# Mutating an antibody Fv against a Curtobacterium DUF1653 domain-containing protein

Target sequence: MTPGRYRHFKGGEYEVVLLAKDVETEKPVVVYQALYGERGHWVRSLADFTEHVTRDGYDGPRFVPIVDGAGAGDARPAPSR

Starting Fv, with the heavy and light chains each numbered sequentially: VH: DVQLKQSGPGLVQPSQSLSITCTVSGFDVAYADIHWVRQSPGKGLEWLGVIMMLDITNYNAAFISRLTISKDNSKSQVFFKMNSLQANDTGIYYCGRAGYDDDMNYWGQGTSVTVSS VL: DIQMTQTTSSLSASLGDRVTISCRASQDIKNVLNWYQQKPDGTVKLLIYYAKKLHSGVPSRFSGSGSGTDYSLTISNLEQEDIATYFCQQVQNSPYTFGGGTKLEIK

The predicted pose of the binder on its target:
């Protein structure tokens, strides 16, 4: 998992800022920023961020990396958890 | 504090329409998923639909012909309208905010709806 | 549509007990399942999402387990405030259907 831009499977776009470690669990977490709305910062476990999701006809990563030349569209933002 | 407050009529005549307003606070409804569910003695809890960003909606197919969910982001209000009510539509109707796993993490207080026969 | 079955509609237990409530799906729902608590006054709260993840502020005596078609909610060290009806909901595919509920009473 690399820093950079990602698209959530519900359409919201985010910038992964850094990886950190939870001091109590010692497990990795992802710090990321919404690229829509108020551009809030969120944290989620690395396991949850990279999880494979199968829902409503979608079958793939929860967050998909955005490569160079892929633009942010009118993609639906989702609340992060 | 996240809150969802519901208003609307409690008694509806058969074949008439039900309208419920869900007024939200503590978050921006423009970027949230608002789901509607109802609870009835005969059917238990039933998911009715959701309105999302850009007014994108997804309706339970069983209700799609008579249900409209809309919103006014500037007023933080979500509107539920269901036409052609019958006795088996009697129940408690809830709005709720969901997270990205469609987990309704905050619920309105419910609107009790009775369809007289 | 995916059917959700909670076979036990009513359950009695004593304070301090460990209680398990079952939920079965008509097809694999890939852990995309939520658990809700409805108090006698009608108030509904989210307990568990994605089968096993504890919602913020929910006591750790609540836990979720299962996979595929078979899921469970476990309440350890039952307390008086746990008198409620418990519902599962699948969110794998729309419409997002609920189980029939399990009413929990303290004897």
């Amino acid at each position: 998992m690399t820093p950079g831009r990602y698209r959530h499977f519900k359409g919201g776009e985010y910038e992964v800022v850094l990886l950190a470690k939870d001091v109590e669990t010692e497990k990795p977490v992802v710090v990321y920023q919404a690229l829509y709305g108020e551009r809030g910062h969120w944290v989620r476990s690395l396991a949850d961020f990279t999880e494979h999701v199968t829902r409503d006809g979608y079958d793939g990563p929860r967050f998909v990396p955005i490569v160079d030349g892929a633009g942010a569209g009118d993609a639906r933002p989702a609340p992060s958890r | 504090d996240v809150q969802l407050k519901q208003s609307g009529p409690g008694l509806v005549q058969p074949s008439q329409s039900l309208s419920i307003t869900c007024t939200v606070s503590g978050f921006d409804v423009a970027y949230a998923d608002i789901h509607w569910v109802r609870q009835s003695p005969g059917k238990g809890l039933e998911w009715l639909g959701v309105i999302m960003m850009l007014d994108i909606t997804n309706y339970n197919a069983a209700f799609i012909s008579r249900l409209t969910i809309s919103k006014d982001n500037s007023k933080s209000q979500v509107f539920f309208k269901m036409n052609s009510l019958q006795a088996n539509d009697t129940g408690i109707y809830y709005c709720g905010r969901a997270g990205y796993d469609d987990d309704m993490n905050y619920w309105g207080q419910g609107t009790s709806v009775t369809v007289s026969s | 549509d995916i059917q959700m079955t909670q076979t036990t509609s009513s359950l009695s237990a004593s304070l301090g007990d460990r209680v398990t409530i079952s939920c079965r799906a008509s097809q694999d729902i890939k852990n995309v399942l939520n658990w809700y608590q409805q108090k006698p006054d009608g108030t509904v709260k989210l307990l568990i999402y994605y089968a096993k993840k504890l919602h913020s502020g929910v006591p750790s005596r609540f836990s979720g387990s299962g996979s595929g078609t078979d899921y469970s909610l476990t309440i350890s060290n039952l307390e008086q405030e746990d008198i409620a009806t418990y519902f599962c909901q699948q969110v794998q595919n729309s419409p997002y259907t609920f189980g029939g509920g399990t009413k929990l009473e303290i004897k």

All structures and effects on binding described here were computed, not measured.

## 1. Heavy D33R, heavy D103N and light Y96N

The first mutant combined heavy D33R, heavy D103N and light Y96N, and was predicted to hurt binding. It removed negative charge from CDR-H1 and CDR-H3 and an aromatic ring from CDR-L3. Neither it nor the starting Fv could be placed reliably on the target, so contacts offered no explanation. The starting Fv remained the working design.

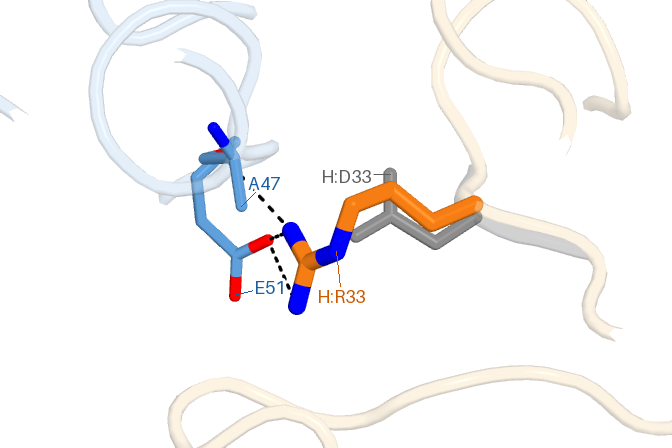
Heavy D33R with target Ala47 and Glu51, the old binder laid onto the new pose (old side chain gray, new one orange, target residues blue). Throughout, dashed lines are the polar contacts of just the one model drawn; some don't hold up in repeat predictions, and the text doesn't count them.

## 2. Heavy Y31N and light Y49Q

Introducing heavy Y31N and light Y49Q brought a decline in predicted binding. Both traded a tyrosine for a smaller amide, one in CDR-H1 and one in the light framework. The binding mode stayed uncertain, and the pair was dropped.

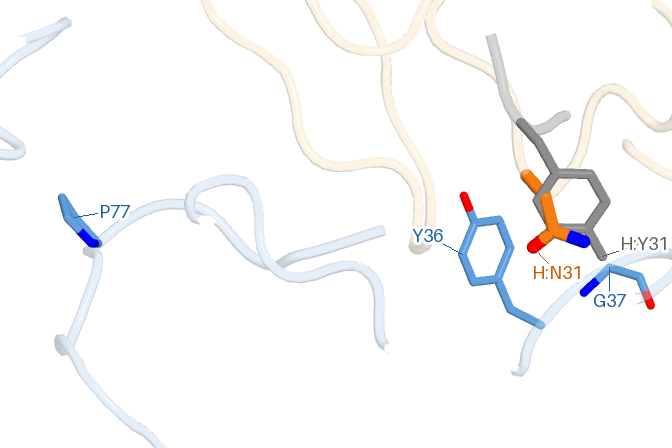
Heavy Y31N with target Tyr36, Gly37 and Pro77.

## 3. Heavy L54R, light K53N and light N93E

Applied together, heavy L54R, light K53N and light N93E were predicted to be roughly neutral for binding. CDR-H2 gained a positive charge, CDR-L2 lost one and CDR-L3 gained an acid. This rearrangement produced no dependable interface and was not kept.

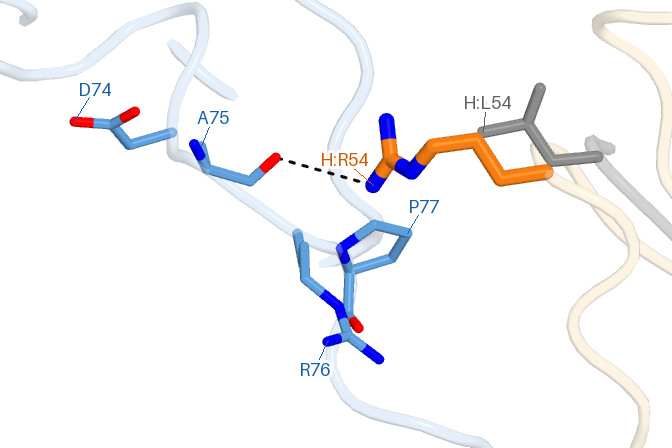
Heavy L54R with target Asp74, Ala75, Arg76 and Pro77.

## 4. Light K30L

Light K30L left the Fv about as good a binder in the prediction. It replaced a charged CDR-L1 side chain with a hydrophobic one, but with the complex still unresolved, this said little about what the position preferred. Light Lys30 stayed.

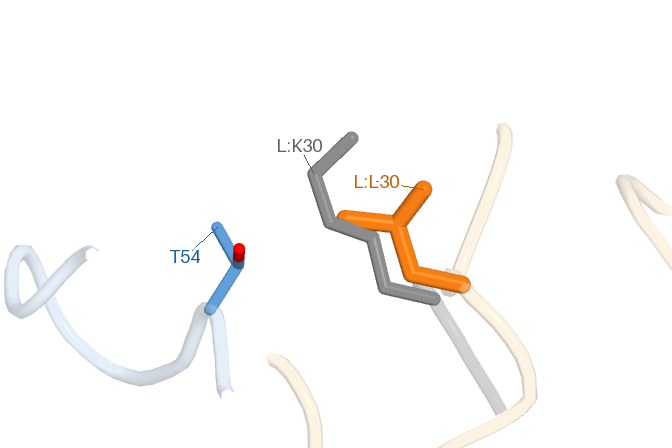
Light K30L with target Thr54.

## 5. Light Y50L and Y96F

Next came light Y50L and Y96F, which weakened predicted binding. Each removed a hydroxyl able to form hydrogen bonds, and the CDR-L2 mutation at position 50 also removed the ring. There were no trustworthy contacts to show which loss mattered, and both tyrosines were retained.

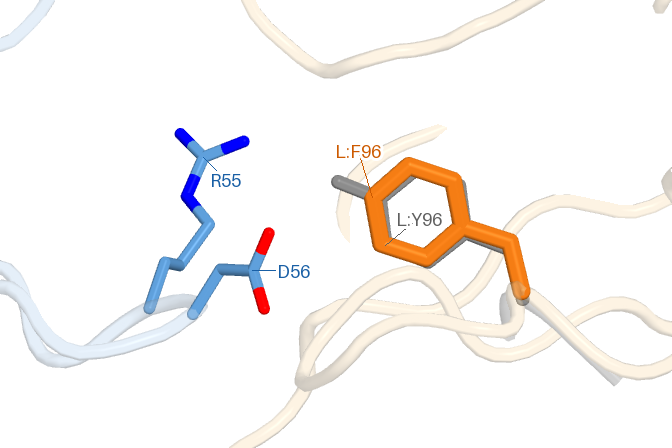
Light Y96F with target Arg55 and Asp56.

## 6. Heavy Y100P and light K53R

With heavy Y100P and light K53R, predicted binding fell. Proline took an aromatic ring out of CDR-H3 and restricted its backbone, while arginine preserved the charge in CDR-L2. Proline was chemically the more drastic choice, but no clear placement emerged to confirm a cause. Neither was adopted.

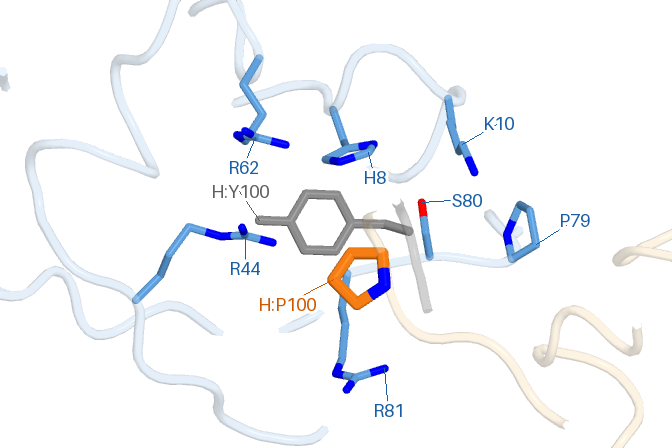
Heavy Y100P with target residues including His8, Lys10, Arg44 and Arg62.

## 7. Heavy A98Y, light Y50K and light Y96K

The combination of heavy A98Y, light Y50K and light Y96K was predicted to be detrimental to binding. It added bulk to CDR-H3 and turned both light-chain tyrosines into positive charges. The docking was again too uncertain to interpret, and the starting Fv remained the working design.

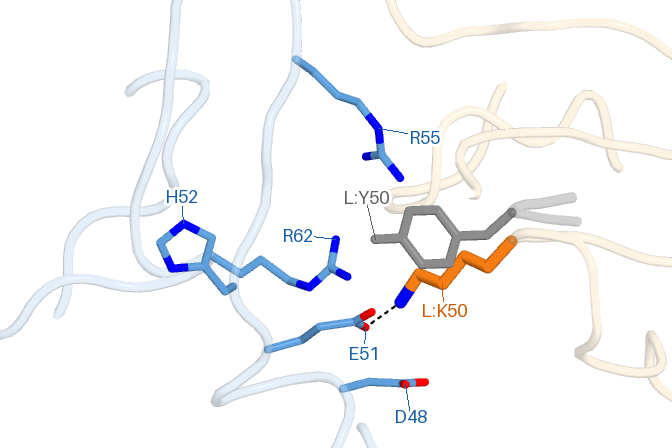
Light Y50K with target Asp48, Glu51, His52, Arg55 and Arg62.

## 8. Heavy L54N, G99F and Y100F

Heavy L54N, G99F and Y100F made the Fv a stronger predicted binder. Where there had been no reliable placement, an interface now appeared. In CDR-H3, heavy Phe100 lay against target His8 and Trp42, while heavy Phe99 only grazed target Lys10. In CDR-H2, heavy Asn54 rested on target Tyr36.

A phenyl ring suits the flat faces of histidine and tryptophan, so aromatic packing may have helped to locate the loop. The separate contributions could not be told apart in this mutant. All three mutations entered the working design.

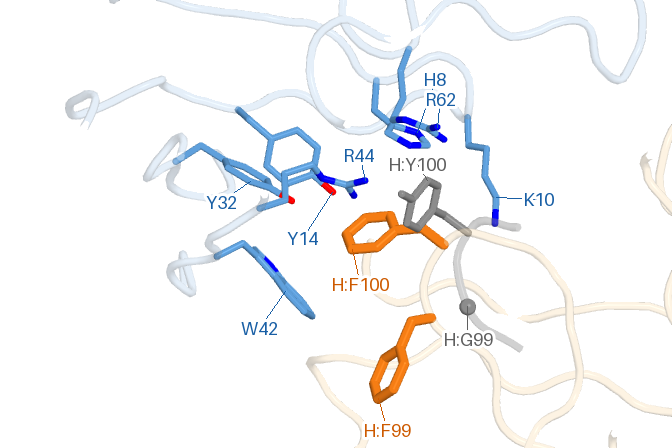
Heavy Y100F and G99F with target residues including His8, Lys10, Tyr14, Tyr32 and Trp42.

## 9. Heavy A98D

The next mutant carried heavy A98D alone, and it greatly helped predicted binding. Heavy Ala98, in CDR-H3, had made no consistent contact, whereas the aspartate formed a salt bridge with Lys10 in a target loop.

The Fv also shifted. Heavy Phe99 now packed against target Trp42, and heavy Phe100 gained contact with target Tyr32 and a backbone hydrogen bond to target Lys10. In exchange, heavy Asp102 gave up its salt bridges to target Lys10 and Arg55, and light Val91 lost its backbone hydrogen bond to that arginine. Pairing the lysine with an acid at position 98 apparently seated the neighboring rings better. This mutant became the working design.

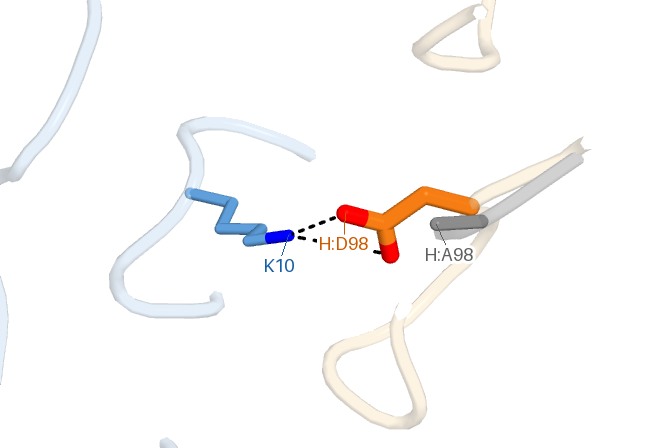
Heavy A98D with target Lys10, the old binder laid onto the new pose.

## 10. Heavy D55Q, F99V and D101Y

Introducing heavy D55Q, F99V and D101Y caused a steep decline in predicted binding. Heavy Asp55, in CDR-H2, had no regular partner, but the CDR-H3 residues did. Heavy Phe99 had leaned on target Trp42. Heavy Asp101 had formed a salt bridge with target Arg62, a hydrogen bond to target His8 and a backbone hydrogen bond to target Arg55, and had also packed against target Phe9.

The mutant no longer docked convincingly. Valine offered less packing surface and tyrosine could not replace the charge, so either CDR-H3 mutation might have been responsible. The set was discarded.

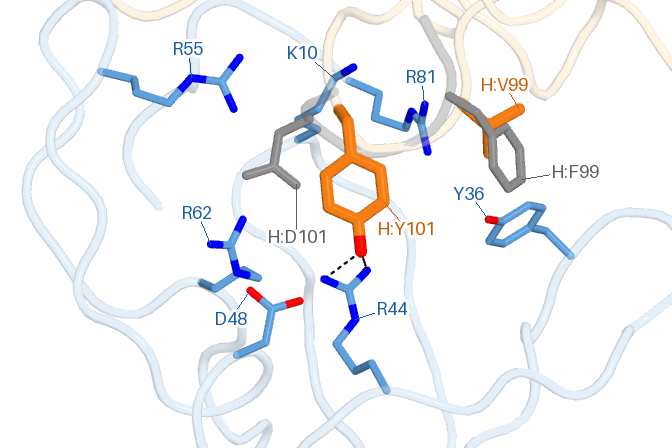
Heavy D101Y and F99V with target residues including Lys10, Arg44, Arg55 and Arg62.

## 11. Heavy D55R, D98Y and F100W

Applied to the working design, heavy D55R, D98Y and F100W were predicted to be highly detrimental to binding. Heavy position 55 still made no lasting contact, and heavy Tyr98 found nothing to replace the salt bridge to target Lys10. Heavy Phe100 had packed against target Tyr14, Tyr32 and Trp42, but tryptophan kept only Trp42 and lost the backbone hydrogen bond to target Lys10.

As the Fv moved, heavy Asp33 also lost its salt bridge to target Lys10, and heavy Asp101 stopped packing against target His8 and Arg62. The missing acid, an oversized ring or both could have unseated CDR-H3. None of these mutations was kept.

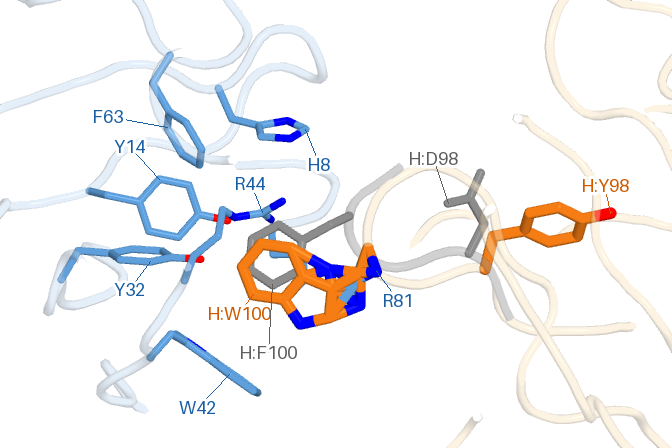
Heavy F100W and D98Y with target residues including His8, Tyr14, Tyr32, Trp42 and Phe63.

## 12. Heavy Y31F and F99I

Heavy Y31F and F99I left a much weaker predicted binder. Heavy Tyr31 had rested on the target loop at Tyr36 and Gly37, and heavy Phe99 on target Trp42. Afterwards the Fv had no well-defined position. Both replacements were hydrophobic, but branched isoleucine may have been a poor substitute for a flat ring, although the lost hydroxyl at position 31 could not be ruled out. The working design was unchanged.

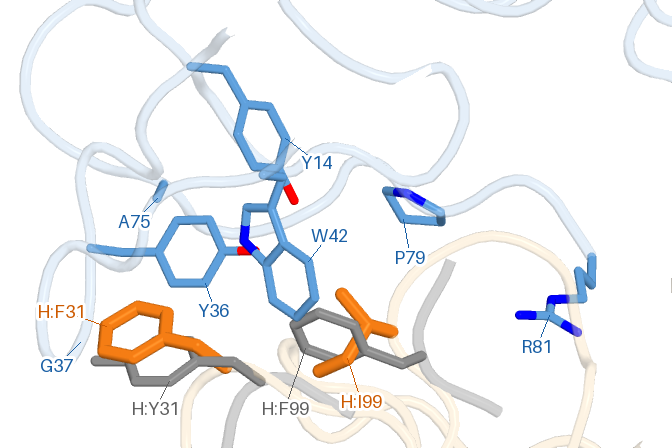
Heavy Y31F and F99I with target residues including Tyr36, Gly37 and Trp42.

## 13. Heavy N54E and light V32D

Heavy N54E and light V32D came next, and they badly hurt predicted binding. By this stage heavy Asn54 only brushed target Pro77 and Ala78, and the glutamate packed against target Tyr36 instead. In CDR-L1, light Val32 had packed against target Arg55, and the aspartate formed a salt bridge with it.

The Fv shifted, however. Heavy Tyr31 left target Gly37 and hydrogen-bonded to the backbone of target Glu38, Arg39 and Gly40. Heavy Phe100 lost its packing on target Tyr14 and its backbone hydrogen bond to target Lys10. The new polar contacts seemed not to repay the disturbance to CDR-H3, and the pair was rejected.

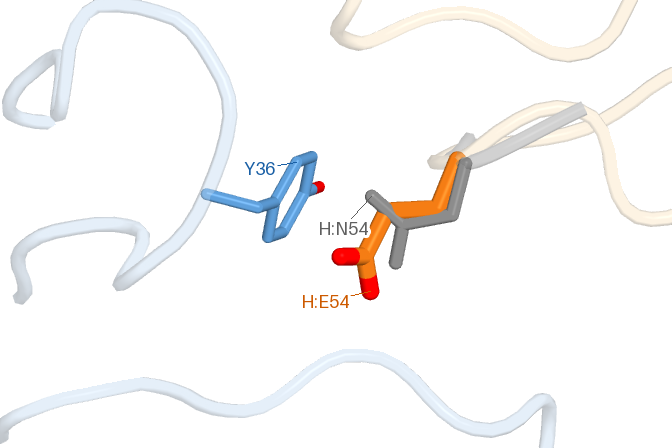
Heavy N54E with target Tyr36, the old binder laid onto the new pose.

## 14. Heavy F99G

Introducing heavy F99G by itself produced a large drop in predicted binding. Restoring the original glycine removed the ring that had lain against target Trp42, and the interface could no longer be modelled with confidence. This isolated the importance of heavy Phe99, which was retained.

Glycine could have loosened the loop, but the valine and isoleucine mutants had fared poorly too. Although those carried other mutations, the pattern suggested a need for the ring itself.

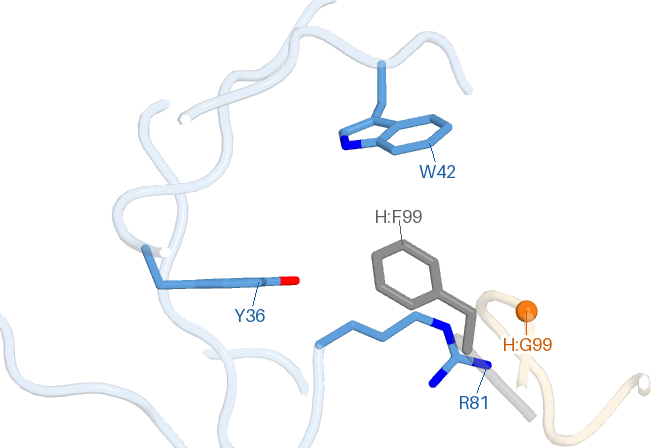
Heavy F99G with target Tyr36, Trp42 and Arg81.

## 15. Heavy Y31N and light V91A

Together, heavy Y31N and light V91A were predicted to be beneficial for binding. Heavy Asn31 kept the tyrosine's contact with target Tyr36 but not with Gly37. In CDR-L3, light Val91 had packed against target Arg55, whereas the alanine made a backbone hydrogen bond to it. Elsewhere, heavy Met53 reached target Tyr36 and heavy Phe100 reached target Phe63, although heavy Asp28 came near the like charge of target Glu38.

The smaller side chains may have allowed a closer fit, but neither was tested alone. Heavy Y31N had also been part of the less favorable mutant 2, with a different partner and before an interface had formed. Both mutations joined the working design.

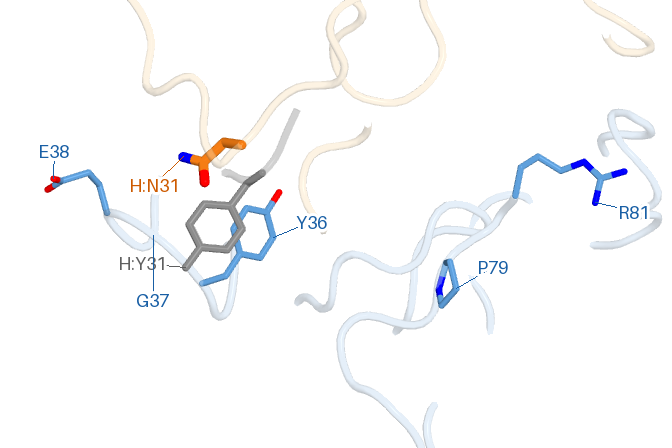
Heavy Y31N with target residues including Tyr36, Gly37 and Glu38.

## The best design and what the target wants

Mutant 15 was the best overall, with a confidently modelled interface and far better predicted binding than the starting Fv. It carried heavy Y31N, L54N, A98D, G99F and Y100F, plus light V91A.

Final sequence: VH: DVQLKQSGPGLVQPSQSLSITCTVSGFDVANADIHWVRQSPGKGLEWLGVIMMNDITNYNAAFISRLTISKDNSKSQVFFKMNSLQANDTGIYYCGRDFFDDDMNYWGQGTSVTVSS VL: DIQMTQTTSSLSASLGDRVTISCRASQDIKNVLNWYQQKPDGTVKLLIYYAKKLHSGVPSRFSGSGSGTDYSLTISNLEQEDIATYFCQQAQNSPYTFGGGTKLEIK

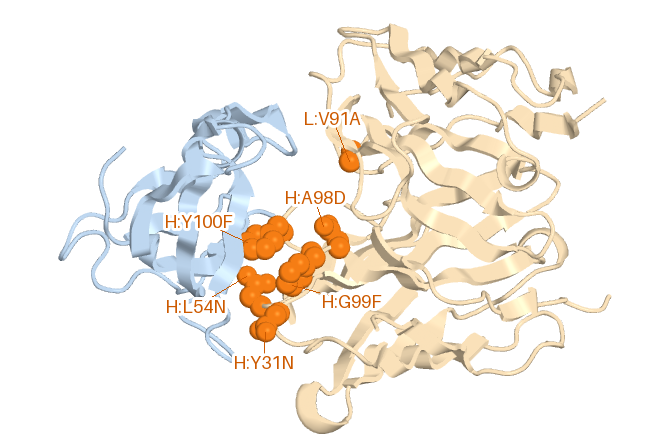
The final complex, with the target pale blue, the binder pale orange and side chains that differ from the start as orange spheres.

The predictions favored a CDR-H3 with aromatic rings flanked by acids. Single mutations gave the clearest support to heavy Asp98, which joined heavy Asp33 at target Lys10, and to heavy Phe99 against target Trp42. Heavy Phe100 fitted among target His8, Tyr14, Tyr32, Trp42 and Phe63, while heavy Asp101 and Asp103 paired with target Arg62 and Arg55, respectively.

Around this core, the modelled interface used packing and polar groups. Heavy Asn31 and Met53 rested on target Tyr36. Light Val32, Tyr50 and the backbone of light Ala91 surrounded target Arg55. Light Gln92, Ser94 and Tyr96 hydrogen-bonded to target Asp56, and light Lys53 formed salt bridges with target Asp48 and Glu51.

The predictions disfavored glycine at heavy 99. With less certainty, because the mutations came in groups, they also disfavored branched side chains there, tryptophan at heavy 100 and loss of the acids at heavy 98 or 101. They favored keeping CDR-H3 seated over gaining a salt bridge elsewhere at its expense.